The target is bacterial reductive dehalogenase subunit A.

Target sequence: MTVTRFQDFPLADRDREWDGDSAEQRVRKWAGAEDEPNAAYRDAHVWYDGEKPENFTSYKLLFADVIGGELKAVPRAVMAAGNVMQGGRGGVDLPPGDIDRVKNHLARYYQKMGETAPWDR

Starting binder: DEGFDVRRASPAERDRALSRVAYALGEPFLSDAQEERILRRAAASGDPSLRGLRRAVEETLREDEARR

A model of the two together, with the target as the first chain:
């Protein structure tokens, strides 16, 4: 399985700053995954390589942070991931068969934010 | 990180280090081909430390950007 299941995490504040490096570190620690990825770590990403689930580099499109001890989807992270899917910052090299599923997963968070994903307009 | 050496690190340690460096550089979406090139470059360099791994990531990204 390469696209993670949509779990409808609560949204962080719309204006919360997104720092992927800091967010990944907090998610990794919160999940108990500092030595090895696990299901909680996986759930914070839109996509992962199911053939190599033990590798941290298998997990792509982190969109969540730990806020007040709770995992939350960060609106700016969702939008940054959306830009990547539109080719921003060089795009992402995902299997072609997973592209629509990744877009659909992100679109559900756009919808939760009261917005429409760029590819659905 | 002190003590890290890409030539002696286990596959798991190399993967962890690569992921952390990628996030630190704001480029966490490395392809499998890029990851392989980075690890090979770092192992062959005169500096196999975490600093050398970071440099290998930067060089690989620069090369791929120039090809566009």
């Amino acid at each position: 399985m390469t696209v993670t299941r949509f779990q409808d995490f609560p949204l962080a504040d719309r204006d919360r700053e997104w720092d992927g490096d800091s967010a990944e570190q907090r998610v990794r620690k919160w999940a108990g995954a500092e030595d090895e990825p696990n299901a909680a770590y996986r759930d914070a990403h839109v996509w992962y390589d199911g053939e190599k689930p033990e590798n941290f580099t298998s997990y792509k499109l982190l969109f969540a942070d730990v806020i007040g001890g709770e995992l939350k989807a960060v609106p700016r992270a969702v939008m940054a991931a959306g830009n990547v899917m539109q080719g921003g910052r060089g795009g992402v090299d995902l299997p072609p068969g997973d592209i629509d599923r990744v877009k659909n997963h992100l679109a559900r968070y756009y919808q939760k934010m009261g917005e429409t994903a760029p590819w659905d307009r | 990180d002190e003590g890290f050496d890409v030539r002696r690190a286990s596959p798991a340690e190399r993967d962890r280090a690569l992921s952390r460096v990628a996030y630190a550089l704001g480029e966490p979406f490395l392809s499998d081909a890029q990851e392989e090139r980075i690890l090979r470059r770092a192992a062959a360099s005169g500096d196999p430390s975490l600093r050398g791994l970071r440099r290998a990531v930067e060089e690989t990204l620069r090369e791929d950007e120039a090809r566009r």

All structures and binding outcomes here are predicted from modeled complexes, not measured.

## Round 1: Arg20 and Ser31

We change the binder's arginine 20 to asparagine and serine 31 to alanine. Arg20 forms salt bridges with target Asp21 and Glu24, while Ser31 touches target Asp93.

The variant should bind far less tightly than the starting design. It has no reliable modeled placement. Losing the salt bridges may matter, but neither substitution is tested alone.

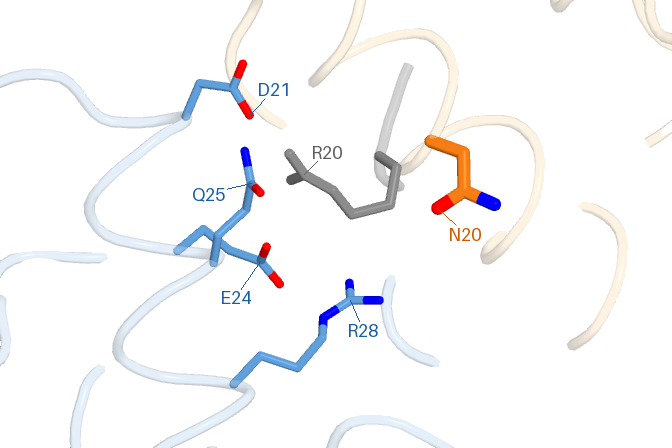
Arginine 20 to asparagine, overlaid on the earlier pose near target Asp21, Glu24 and Arg28, with old side chains gray, new ones orange and target residues blue. Only one of the repeated predictions is pictured each time, with dashes for its possible hydrogen bonds; the text goes by what most predictions agree on, which may be fewer bonds.

## Round 2: Glu35

In the binder's second helix, glutamate 35 becomes glutamine. Glu35 touches target Thr57 and pairs with target Lys60.

Honestly, this mutant looks like an improvement in predicted binding, and we keep it. Gln35 gives up the salt bridge but hydrogen-bonds to target Thr57. An amide can donate as well as accept hydrogen bonds, which may suit this spot.

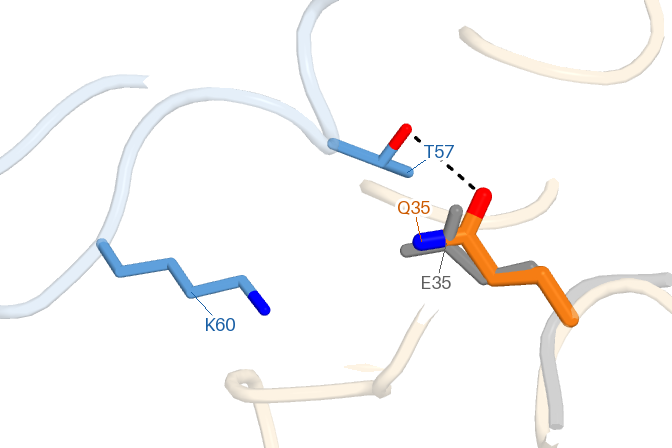
Glutamate 35 to glutamine, beside target Thr57 and Lys60.

## Round 3: Leu18, Ser19, Tyr23 and Arg68

We change leucine 18 to glutamate, serine 19 to valine, tyrosine 23 to asparagine and arginine 68 to lysine. Tyr23 lies against target Gly20, Asp21, Glu24 and Leu62, and Ser19 against target Phe56. Leu18 and Arg68 only graze the target.

With these substitutions, binding is expected to be much weaker than for the best design so far. No dependable complex emerges, perhaps because asparagine cannot replace the ring's broad contact.

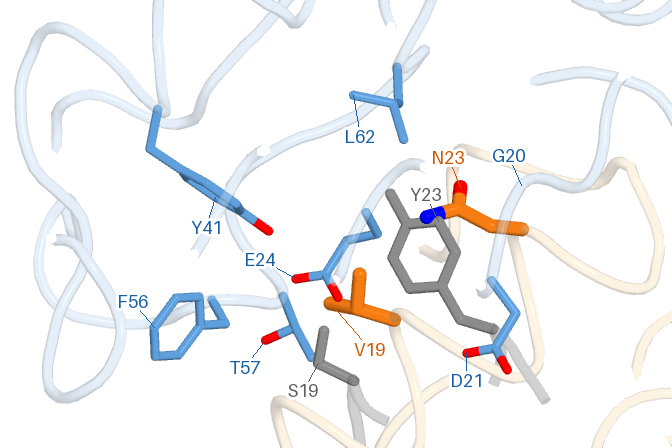
Tyrosine 23 to asparagine and serine 19 to valine, near target Glu24, Phe56 and Leu62.

## Round 4: Asp15

Aspartate 15, in the first helix, becomes glutamine. Asp15 touches target Asn55 and hydrogen-bonds to the target's Phe56 and Thr57 backbone and Thr57 side chain.

As long as Gln15 is included, the binder is predicted to fall far behind, with its placement uncertain. This lone substitution suggests that the target loop and helix start here need a short, charged hydrogen-bond acceptor.

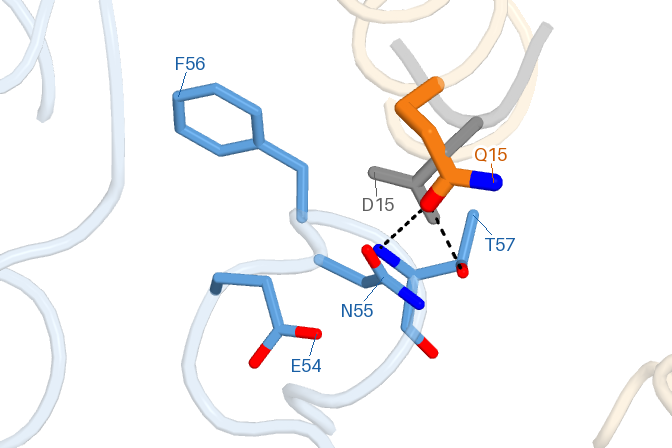
Aspartate 15 to glutamine, beside target Asn55, Phe56 and Thr57.

## Round 5: Val6, Leu18, Glu27 and Leu50

We change valine 6 to leucine, leucine 18 to alanine, glutamate 27 to leucine and leucine 50 to tyrosine. Leu18 brushes target Thr57 and Glu27 brushes target Arg89; the others have no lasting target contact.

The predicted verdict is a large loss. The binder finds no convincing position, and such slight contacts do not explain why.

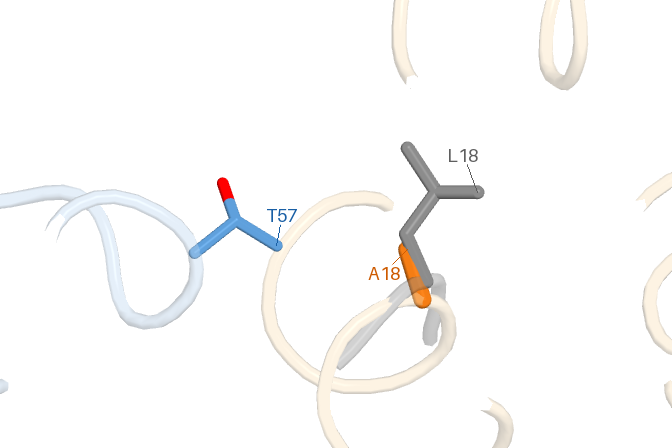
Leucine 18 to alanine, beside target Thr57.

## Round 6: Asp15, Arg20, Gly26 and Ser31

We change aspartate 15 to alanine, arginine 20 to serine, glycine 26 to proline and serine 31 to tyrosine. Asp15 and Arg20 make the polar contacts already described, Gly26's backbone hydrogen-bonds to target Arg89, and Ser31 skims target Lys60 and Asp93.

This variant should bind much less tightly than the best design so far. Its placement is unresolved, plausibly because several polar attachments are disturbed together.

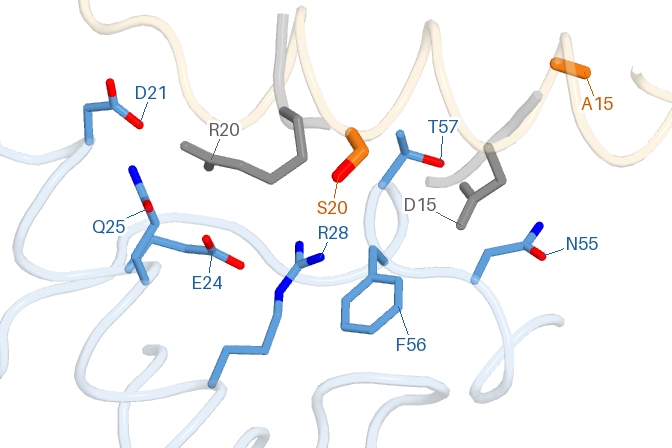
Aspartate 15 to alanine and arginine 20 to serine, overlaid on the earlier pose near target Asp21, Glu24, Phe56 and Thr57.

## Round 7: Ser19 and Tyr23

Serine 19 becomes proline and tyrosine 23 becomes tryptophan. Ser19 meets target Phe56, while Tyr23 spans target Gly20, Asp21, Glu24 and Leu62.

The mutant looks like a big step backward in the prediction, which yields no trustworthy complex. Proline may distort the first helix, or tryptophan may be too bulky.

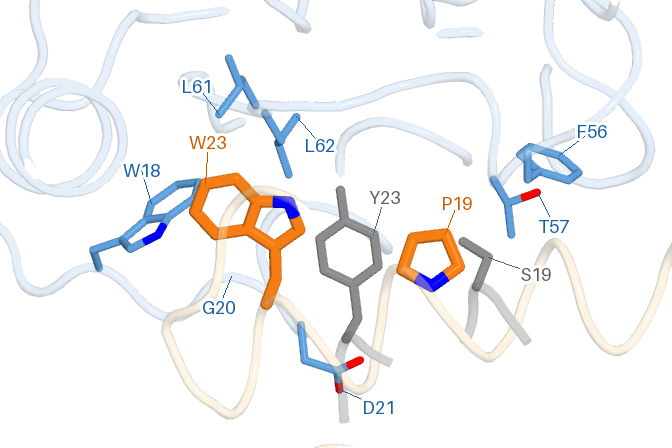
Tyrosine 23 to tryptophan and serine 19 to proline, near target Asp21, Phe56 and Leu62.

## Round 8: Glu27

Glutamate 27 becomes leucine, this time alone. This loop residue lightly touches target Arg89.

With Leu27, the binder is expected to bind less tightly. Leucine still grazes Arg89, but binder Phe29 loses contact with target Leu61. An acid probably suits the nearby positive charge better.

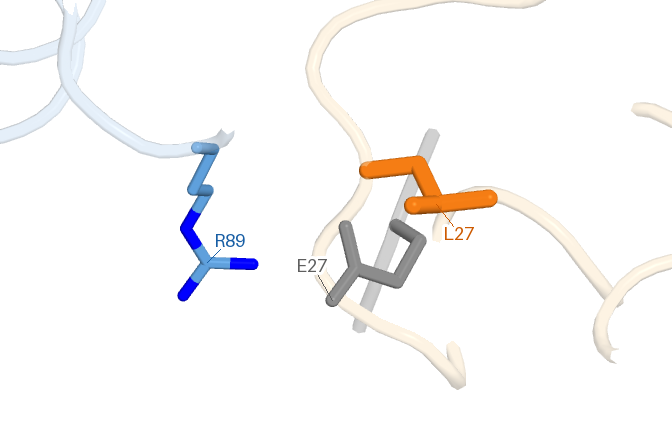
Glutamate 27 to leucine, beside target Arg89.

## Round 9: Asp15 and Arg16

Aspartate 15 becomes glutamate and arginine 16 becomes alanine. Asp15 hydrogen-bonds to target Phe56 and Thr57, and Arg16 leans on that same Phe56.

Carrying this pair, the binder is predicted to underperform badly, without a credible placement. Glutamate keeps the charge but may reach too far, though removing Arg16 could also contribute.

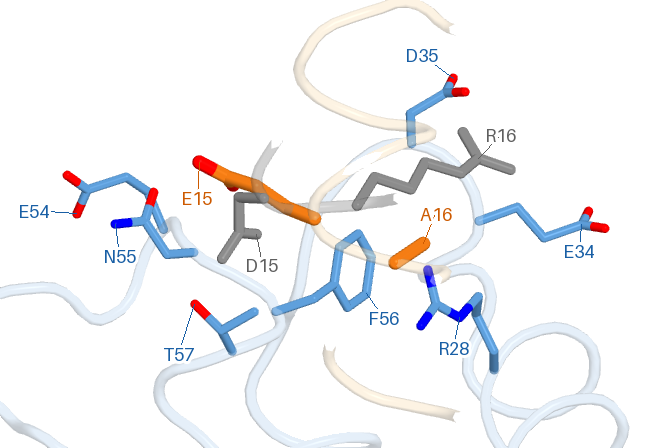
Aspartate 15 to glutamate and arginine 16 to alanine, near target Asp35, Phe56 and Thr57.

## Round 10: Asp15, Arg20, Tyr23 and Ser31

We change aspartate 15 to leucine, arginine 20 to lysine, tyrosine 23 to alanine and serine 31 to threonine. The first three hold the first helix against target Thr57, Asp21 and Glu24, while Ser31 skims target Lys60 and Asp93.

The computed verdict is a heavy loss, and the binder's position is unclear. Lysine preserves a charge, but losing both Asp15's hydrogen bonds and Tyr23's ring is probably too much.

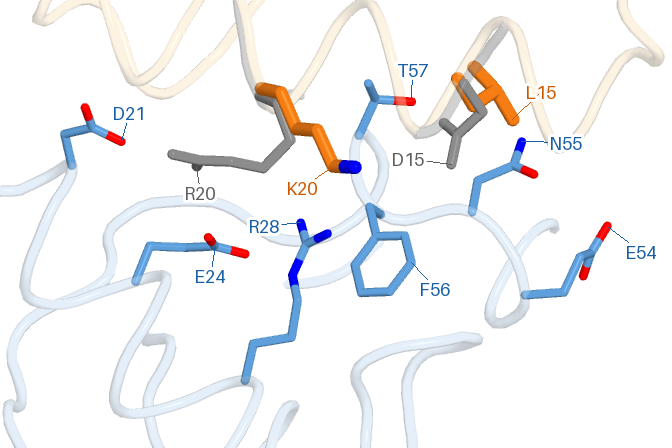
Aspartate 15 to leucine and arginine 20 to lysine, overlaid on the earlier pose near target Asp21, Glu24 and Thr57.

## Round 11: Pro28 and Leu61

Proline 28, in the binder's loop, becomes leucine, and leucine 61, in its third helix, becomes methionine. Neither steadily contacts the target.

The variant should bind more tightly than the best design so far, and both substitutions stay. Leu28 nestles against target Leu61, Ala80 and Ala81 and forms a backbone hydrogen bond with that Leu61. Binder Phe29 also reaches target Leu94. Unlike proline, leucine has a backbone NH to donate, and its side chain suits this nonpolar patch. Met61 stays clear of the target, making Leu28 the likelier, though unproven, cause.

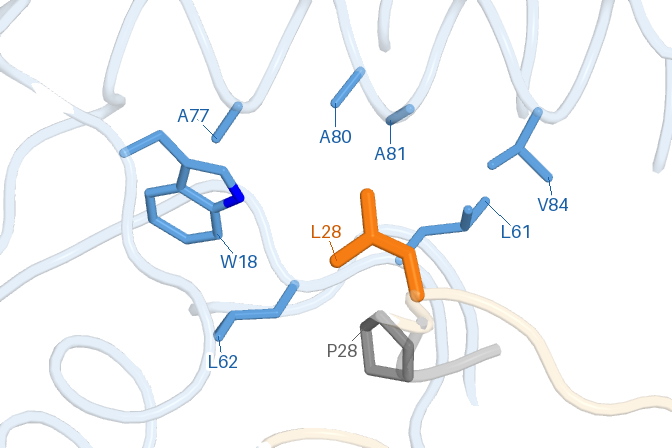
Proline 28 to leucine near target Leu61, Ala80 and Ala81, with the old binder overlaid on the new pose.

## Round 12: Arg20, Tyr23, Leu30 and Ala33

We change arginine 20 to serine, tyrosine 23 to asparagine, leucine 30 to tyrosine and alanine 33 to glutamine. Arg20 now rests against target Arg28, and Tyr23 touches target Glu24 and Leu62 and hydrogen-bonds to target His45. Leu30's backbone bonds to target Lys60, and Ala33 brushes target Asp93.

Frankly, this looks like a major setback for predicted binding. The binder shifts: Ser20 bonds to target Asp21, and Tyr30 meets target Trp47 and residues 93 to 95. However, the backbone bonds from binder positions 28 and 30 vanish, as does the bond to His45. The new contacts apparently cannot compensate.

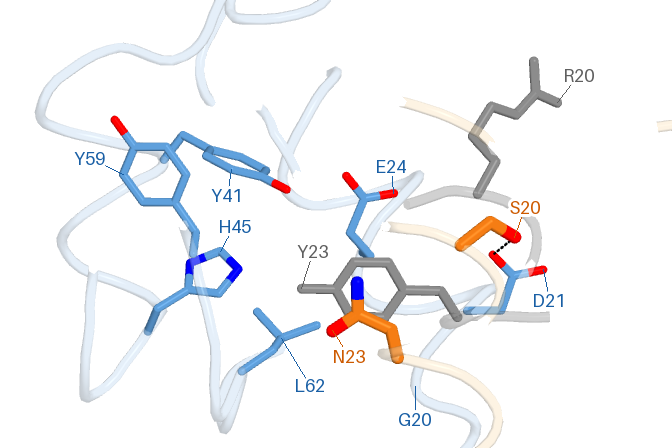
Tyrosine 23 to asparagine and arginine 20 to serine, near target Asp21, Glu24, His45 and Leu62.

## Round 13: Val6 and Thr60

Valine 6 becomes isoleucine and threonine 60 becomes valine. Neither has a persistent target contact.

With these substitutions, the binder is expected to bind about as tightly as before. Both remain off the interface, which likely explains the tie, and neither is kept.

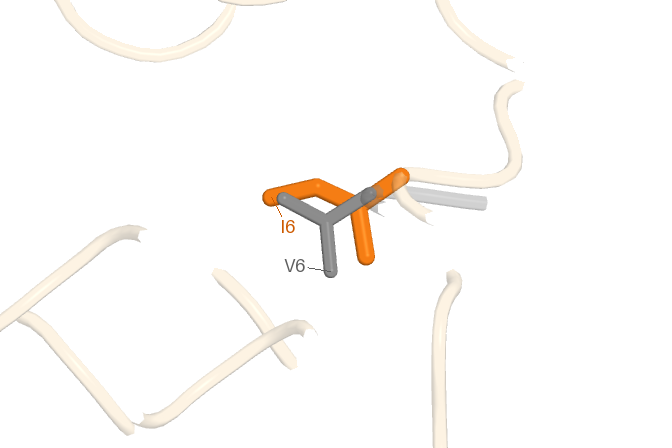
Valine 6 to isoleucine, with no target residue close enough to draw.

## Round 14: Ala12, Leu25, Asp32 and Ala43

We change alanine 12 to arginine, leucine 25 to alanine, aspartate 32 to glutamate and alanine 43 to leucine. Only Asp32 touches the target, faintly, at Lys60 and Asp93.

With all four included, the binder is predicted to outbind the best design so far, so they carry forward. Binder Arg12 and Arg16 hydrogen-bond to target Asp35's backbone, and Glu32 makes a backbone hydrogen bond with target Asp93. Ala25 and Leu43 make no steady contact, and Gln35 loses its bond to target Thr57. The added bonds may outweigh that loss, but no single substitution can be credited.

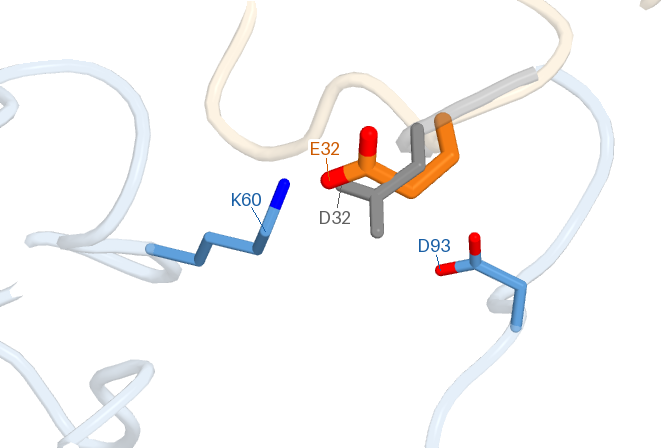
Aspartate 32 to glutamate, beside target Lys60 and Asp93.

## Round 15: Ser19, Ser31, Gln35 and Arg68

We change serine 19 to asparagine, serine 31 to lysine, glutamine 35 to threonine and arginine 68 to threonine. The serines touch target Phe56 and Asp93 respectively, Gln35 grazes target Thr57 and Lys60, and Arg68 hydrogen-bonds to target Asn83.

The prediction's verdict is a steep loss. Asn19 and Lys31 gain hydrogen bonds to target Glu24 and Gly90, but Thr35 loses contact and Thr68 no longer reaches Asn83. Binder Tyr23 and Gln34 also lose their bonds to target His45 and Arg89. These losses probably dominate.

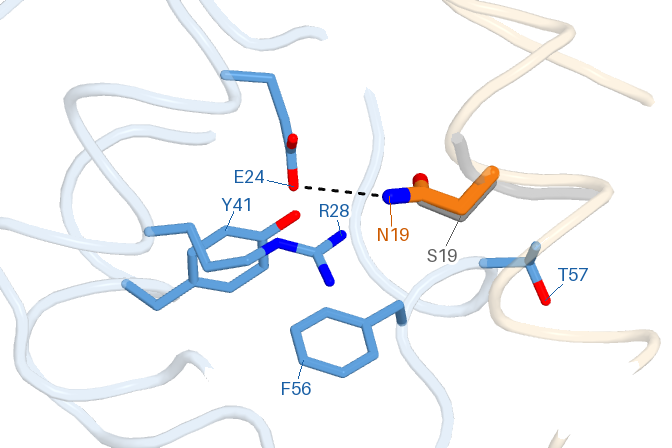
Serine 19 to asparagine, near target Glu24 and Phe56.

## Round 16: Glu27 and Leu28

Glutamate 27 becomes aspartate and leucine 28 becomes phenylalanine. Glu27 now forms a salt bridge with target Arg89, and Leu28 fills the patch at target Leu61, Ala80 and Ala81.

This variant should bind far less tightly than the best design so far. No reliable placement emerges. Aspartate may be too short, or phenylalanine too large.

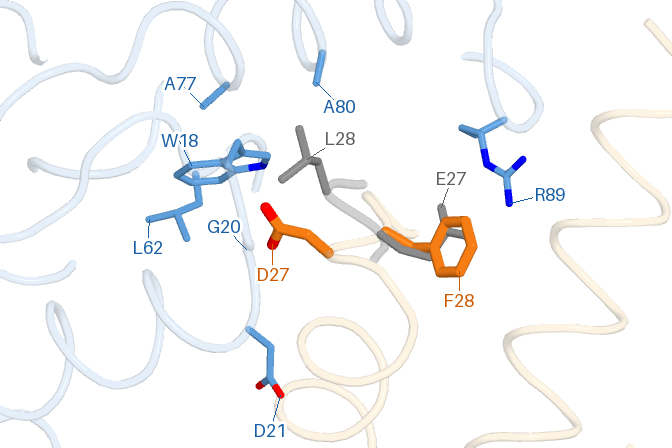
Leucine 28 to phenylalanine and glutamate 27 to aspartate, overlaid on the earlier pose near target Ala80 and Arg89.

## What the predictions favor

The best design overall combines the substitutions from rounds 2, 11 and 14. It has a confidently modeled interface and is predicted to bind far better than the start.

Final binder: DEGFDVRRASPRERDRALSRVAYAAGELFLSEAQQERILRRALASGDPSLRGLRRAVEETMREDEARR

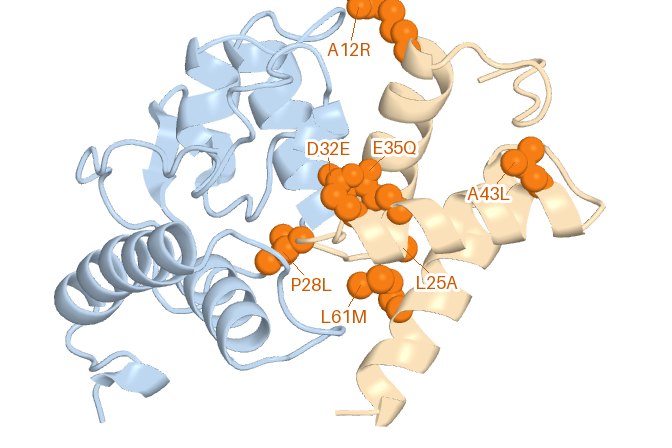
The final complex, with the target pale blue, the binder pale orange and changed side chains as orange spheres.

Along the binder's first helix, the predictions favor aspartate at 15 for target Phe56 and Thr57, and tyrosine at 23 for target His45 and Leu62. Arginines at 12 and 16 reach target Asp35. Small Ser19 and long Arg20 seem worth keeping, although neither is tested alone and Arg20's salt bridges are absent from the final model.

In the binder's loop, they favor glutamate at 27 facing target Arg89, then nonpolar Leu28 and Phe29 around target Leu61, with backbone hydrogen bonds from positions 28 and 30. Beyond it, glutamine is preferred to glutamate at 35, while binder Gln34, Met61, Glu65 and Arg68 engage the target between Asn83 and Arg89.

The predictions argue against replacing Asp15 or putting leucine at 27. More tentatively, they discourage resizing Tyr23 or Leu28, putting proline in the first helix, and trading established hydrogen bonds for new contacts elsewhere.